# Side chains at the interface with an ArsR/SmtB transcription factor

The target is an ArsR/SmtB family transcription factor from Alphaproteobacteria, possibly one domain of the full protein.

Target sequence: MMSPESMDAVFQALASATRREMLDIVRNDPGLSVGAVAQRFDVSRVAVMRHLSVLEEAGLIISDKRGRTRHLYMNAVPIQMIHDRWSSEYSGLWAGRMLDIKHLAEQRRAREGRDDEAETDAQKTGEPS

Starting design, a 64-residue minibinder: MKTNEEARKILEERIKILEKYNPKFAKAFAERRSDFLEKYGDELSDYLEEFENEFEALLIIAKQ

The mostly helical site spans three stretches of the target: F11 to R20, I79 to W86, and L99 to R109. Every structure and binding outcome here is computed, not measured. Edits are always in the binder, and each mutant is compared with the reference, the best design so far.

## Binder helix 3 and its neighbors

Binder N53 touches target A15 and hydrogen-bonds to R20, binder E56 lies against R20, and binder L58 grazes target F11 and M98. What do N53D, E56Q and L58F do together?

Prediction: The mutant is a poorer predicted binder. It has no reliable modelled pose, so contacts cannot identify the cause.

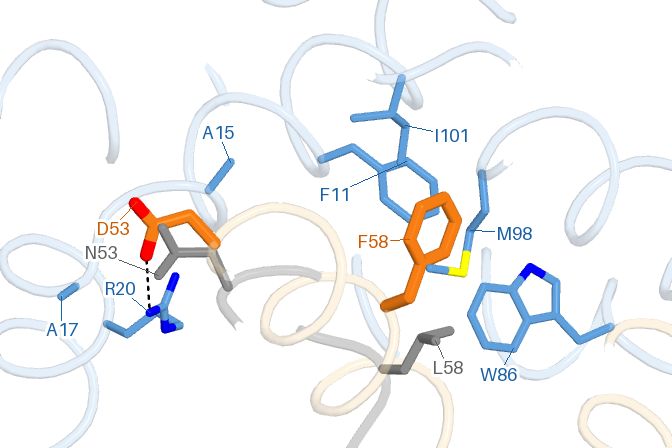
N53D and L58F near target F11, A15, R20 and M98, with old side chains gray, new ones orange and target residues blue. In every panel, a dashed line is a polar contact in that particular model; some don't hold up in repeat predictions, and the text doesn't count them.

Binder F29 has no steady partner, F51 meets target I101, and Q64 meets target I79, Q80 and H83. How do F29Y, F51Y and Q64M fare?

Prediction: They are expected to reduce affinity greatly, and no convincing pose emerges. The added hydroxyls may suit nonpolar surroundings poorly, though no edit is isolated.

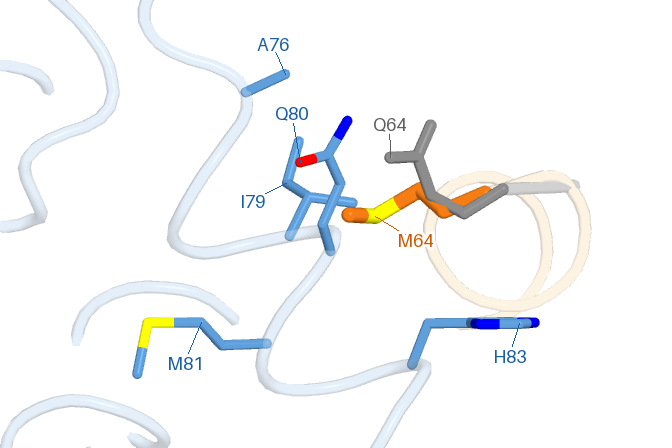
Q64M beside target I79, Q80 and H83.

Binder Y40 rests on target K102, A105, E106 and R109, while binder E43 forms a salt bridge with R109. What follows from Y40N and E43D, plus N53D opposite target R20?

Prediction: The set is predicted to be highly damaging, with placement uncertain. Losing a broad ring and shortening an acid could both loosen this edge.

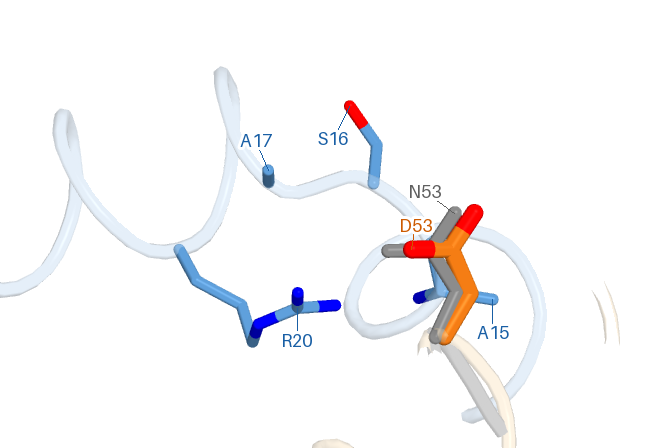
N53D near target A15 and R20.

Binder D35 pairs with target K102, E50 touches target I101 and L104, and L58 skims target F11 and M98. What about D35E, E50D and L58F?

Prediction: The combination is computed to be favorable and becomes the reference. The pose shifts: E35 meets target L99, D50 touches I101 and A105 and bridges to R108, and F58 packs against F11, W94 and R97. Binder L18 gains target W94, and binder F25 and A28 gain S91, while binder F36 loses I101 and K102, and Y40 loses A105. The larger ring and new ion pair may both help.

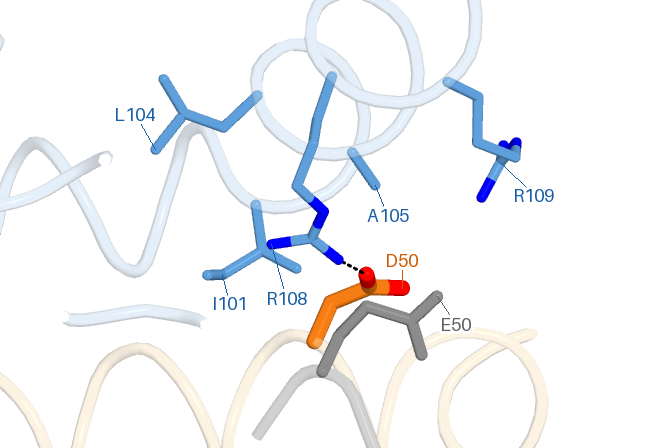
E50D near target I101, A105 and R108.

Binder K24 now touches target S88, while N53 and E56 still contact target R20. What is the effect of K24G, N53D and E56Q?

Prediction: This is a much poorer predicted binder. Without a dependable pose, the cause stays open.

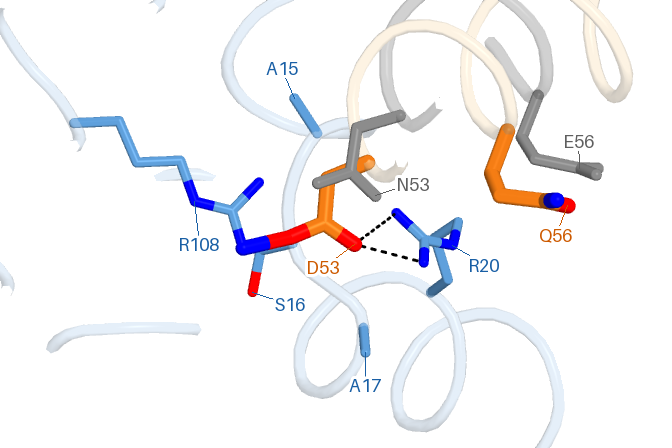
N53D and E56Q near target A15, R20 and R108.

Binder L18 lies on target W94, Y47 on target I101, K102 and A105, and F51 on target M98. How do L18N, Y47F and F51L compare?

Prediction: A large drop in affinity is expected, and the pose is unresolved. Making one nonpolar contact polar and shrinking another may be responsible.

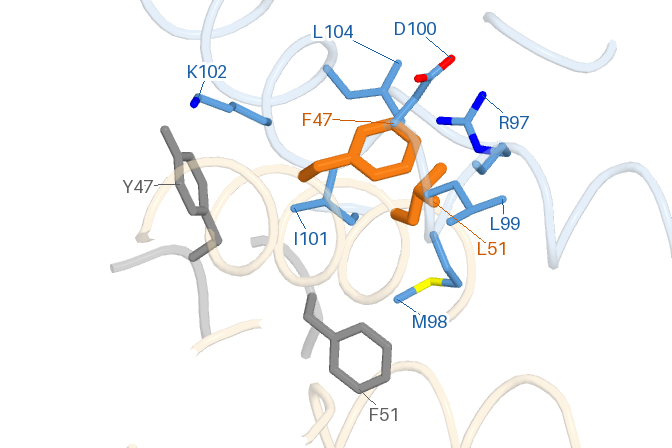
Y47F and F51L near target M98, I101 and K102.

## Charged and polar positions along the interface

Binder R32 leans on target L99. What does R32A do alone?

Prediction: It is computed to be strongly unfavorable, leaving no trustworthy pose. This arrangement may depend on arginine's long side chain covering L99.

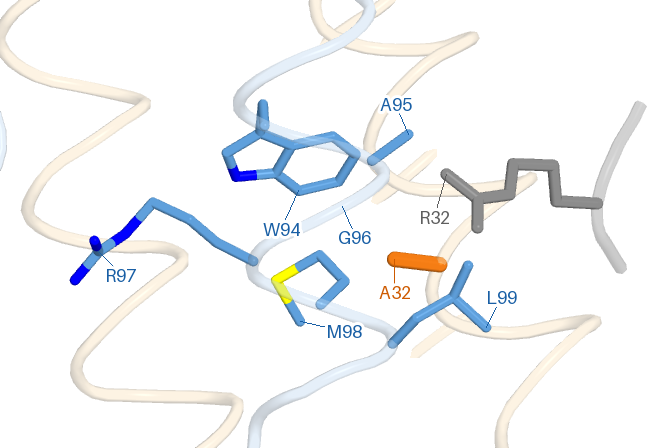
R32A near target G96, M98 and L99.

Binder E43 now forms a salt bridge with target K102. What happens with E43A?

Prediction: The edit is expected to reduce affinity. A43 has no steady partner, and binder F25 loses target S91. The missing charge pair is the likeliest cause.

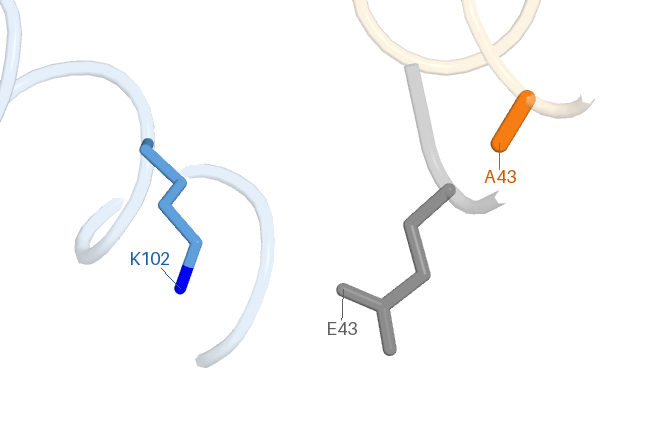
E43A opposite target K102.

Binder N53 touches target A15 and hydrogen-bonds to R20. What does N53D do by itself?

Prediction: It is predicted to be severely damaging, with no credible pose. An acid beside arginine looks attractive, and the contacts do not explain the result.

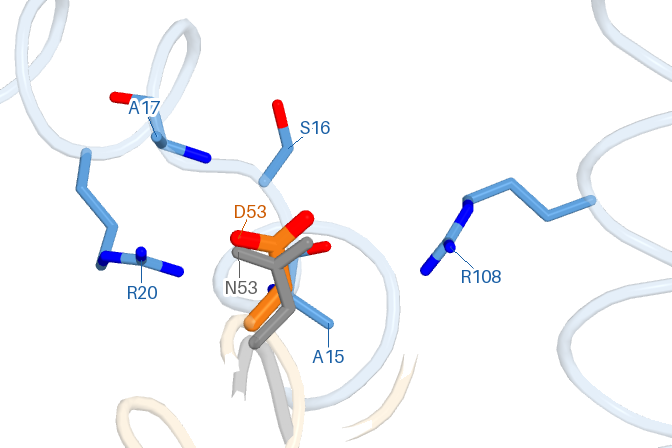
N53D near target A15, R20 and R108.

Binder E54 touches target R97, M98 and I101, forming a salt bridge with R97. What if E54Y joins R32A, at target L99, and N53D, at target R20?

Prediction: The mutant is a better predicted binder and becomes the reference. In a shifted pose, Y54 packs against target F11, Q12, A15, I101 and L104. D53 keeps A15 and bridges to both R20 and R108, while A32 brushes G96 and L99. Binder K24, F25 and A28 gain target S87, H83 and W86 respectively, and the L18 contact with W94 and both S91 contacts disappear.

R32A and N53D were each unfavorable alone, so the tyrosine may seat the binder in a way that suits them. E54Y is never tested alone, however.

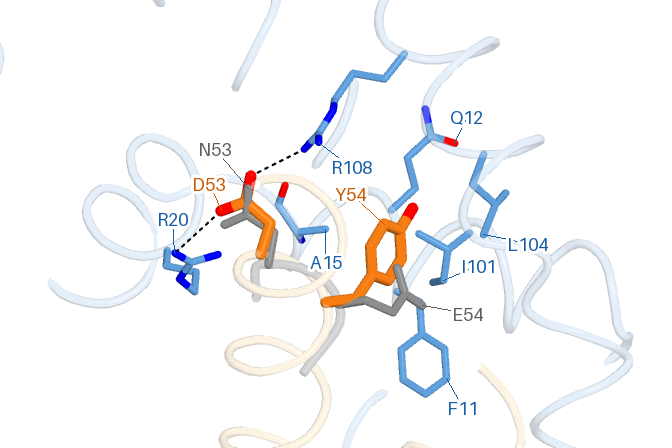
E54Y and N53D among target F11, A15, R20, I101 and R108.

Binder E56 lies against target R20. Does E56Q change the picture?

Prediction: The edit is predicted to be tolerated, with essentially no change, and the reference stays. Q56 still touches R20, suggesting that this contact needs no negative charge.

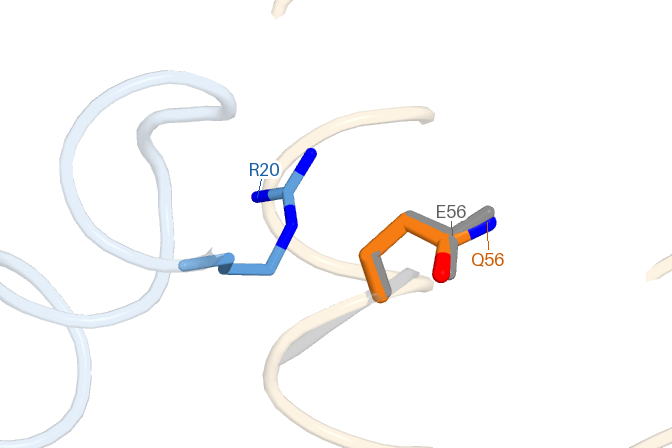
E56Q beside target R20.

Binder K24 touches target S87 and hydrogen-bonds to its backbone. What does K24G do alone?

Prediction: It is expected to enhance affinity and is carried into the reference. G24 only grazes target W86, binder F25 loses H83, and binder Y54 loses Q12. These losses do not explain the gain, though removing lysine might let helix 2 settle more comfortably.

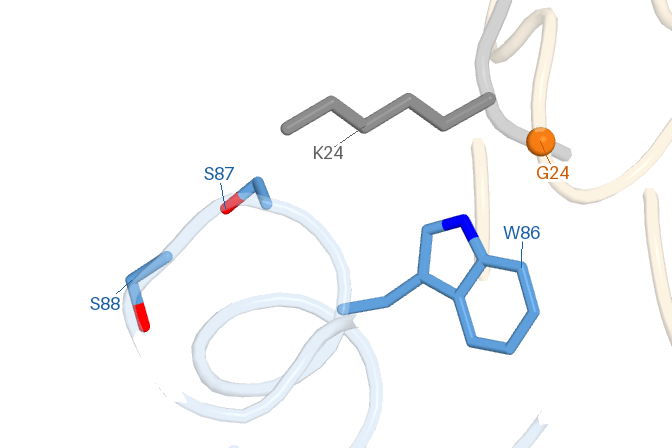
K24G near target W86, S87 and S88.

## The aromatic contacts and the helix 3 acids

Binder F25 rests on target W86, D50 touches target A105 and pairs with R109, and D53 pairs with target R20 and R108. What comes of F25L, D50M and D53F?

Prediction: The mutant is computed to be very unfavorable and lacks a reliable pose. Nonpolar replacements would deprive the arginines of their acid partners, a plausible cause.

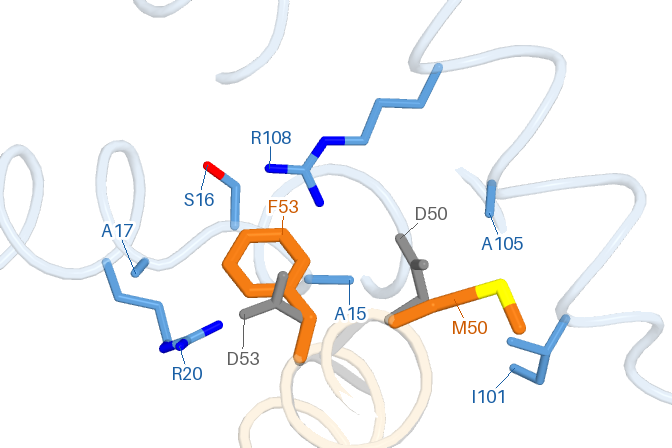
D53F and D50M near target R20, A105 and R108.

Binder N22 skims target W86, and F25 packs against it. Binder Y40 touches target D100 and K102, hydrogen-bonding to D100. How do N22L, F25V and Y40L fare?

Prediction: Affinity is expected to fall sharply, with placement unclear. Two rings are removed, and leucine cannot supply the hydrogen bond, so several losses may combine.

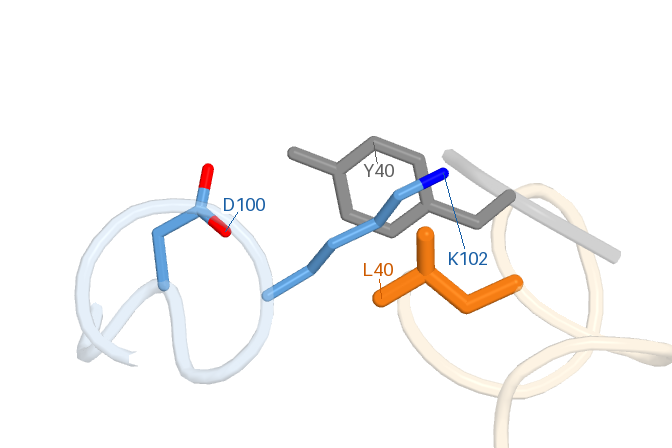
Y40L beside target D100 and K102.

Binder Y40 holds target D100 and K102, loop residue G41 has no steady partner, and Y54 sits against target F11, A15, L99 and I101. What about Y40N, G41P and Y54F?

Prediction: They are predicted to be heavily damaging, and no firm pose results. Proline could strain the loop, or either tyrosine could be missed.

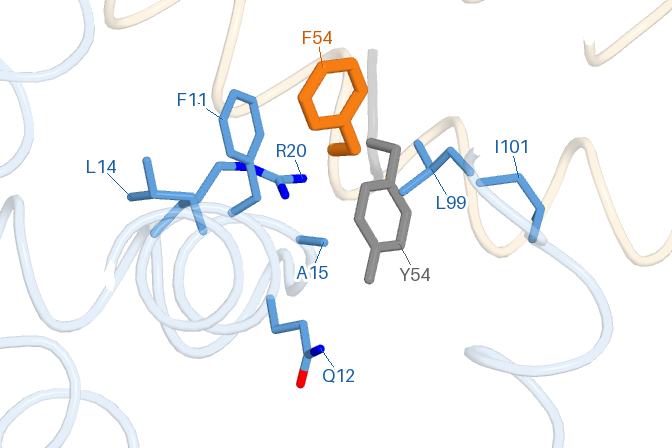
Y54F among target F11, A15, L99 and I101.

Binder E35 now lacks a steady contact, Y40 meets target D100 and K102, and F58 meets target F11 and L99. What do E35Y, Y40R and F58Y bring?

Prediction: The result is a far poorer predicted binder with an uncertain pose. Arginine might be repelled by target K102, and a hydroxyl at binder position 58 might fit its nonpolar neighbors badly.

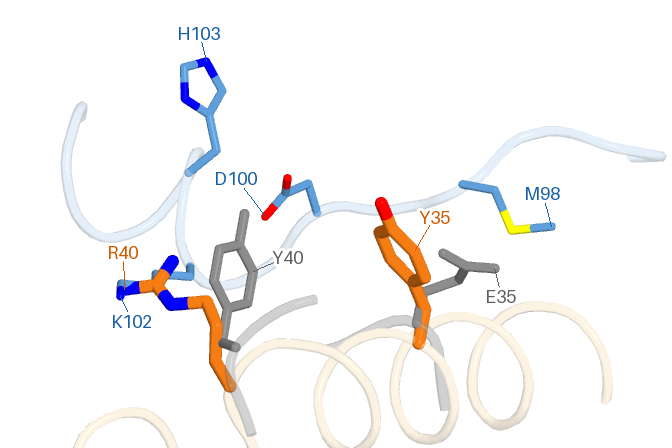
E35Y and Y40R near target D100 and K102.

Binder F25 contacts target W86, F51 contacts target I101, and F58 contacts target F11 and L99. What is the effect of F25I, F51L and F58A?

Prediction: The trio is expected to reduce affinity substantially. I25 keeps W86, L51 moves to target M98, A58 makes only glancing contact with F11 and W86, and binder Q64 loses Q80. The smaller side chains probably leave the hydrophobic surface underfilled.

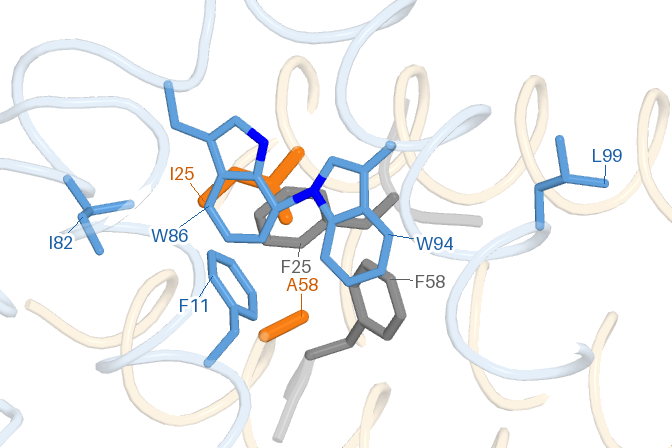
F58A and F25I near target F11, W86 and L99.

Binder D50 pairs with target R109, D53 pairs with target R20 and R108, and E56 touches R20. Where do D50S, D53E and E56Q lead?

Prediction: They are computed to be markedly unfavorable. S50 merely brushes target I101, E53 and Q56 have no steady partners, and binder Y47 loses its hydrogen bond to target E106. Since E56Q was tolerated alone, the aspartate edits are the likelier cause, and keeping the charge at 53 does not preserve its salt bridges in this mutant.

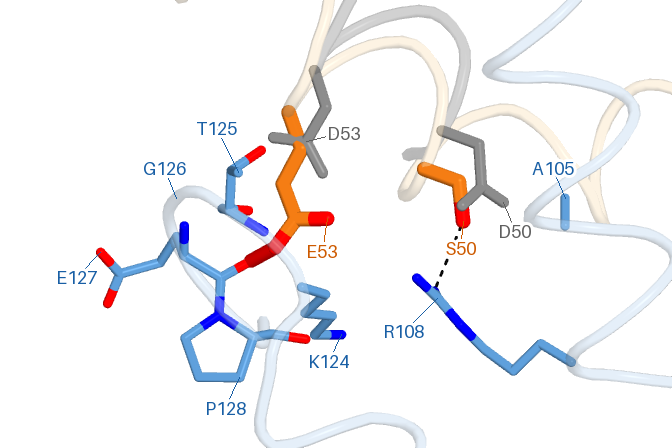
D53E and D50S with target A105, R108 and K124 to P128.

## The interface as a whole

The best design carries K24G, R32A, D35E, E50D, N53D, E54Y and L58F. It is a far better predicted binder than the start, with a confidently modelled interface.

Final sequence: MKTNEEARKILEERIKILEKYNPGFAKAFAEARSEFLEKYGDELSDYLEDFEDYFEAFLIIAKQ

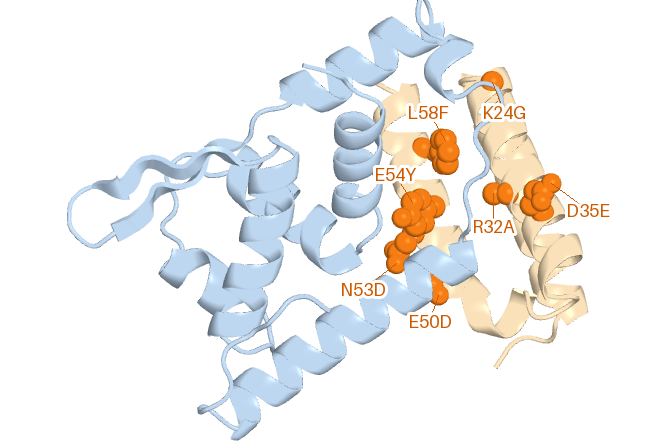
The final complex, with the target pale blue, the binder pale orange and side chains that differ from the start as orange spheres.

The predictions favor aromatic side chains on the target's hydrophobic center: binder Y54 and F58 against F11 and L99, F51 against I101, and F25 against W86. Binder A57, I60 and I61 extend this surface over target L14, with I61 also reaching I79, I82 and H83, although these three positions are never edited.

Around that center, the predictions favor acids facing basic target residues: binder D53 with R20 and R108, D50 with R109, and E43 with K102. Aspartate at 53 is favorable only in designs that also carry A32 and Y54. Binder Y40 and Y47 combine packing with hydrogen bonds to target D100 and E106, and binder K39 also pairs with D100. Glycine is preferred to lysine at binder position 24, while position 56 accepts glutamate or glutamine.

The predictions argue against shrinking the aromatic contacts, removing the paired acids or lengthening D53, though most of that evidence comes from combined edits. They also caution against judging an edit apart from its neighbors, since the same side chain can be unfavorable in one pose and part of a better predicted binder in another.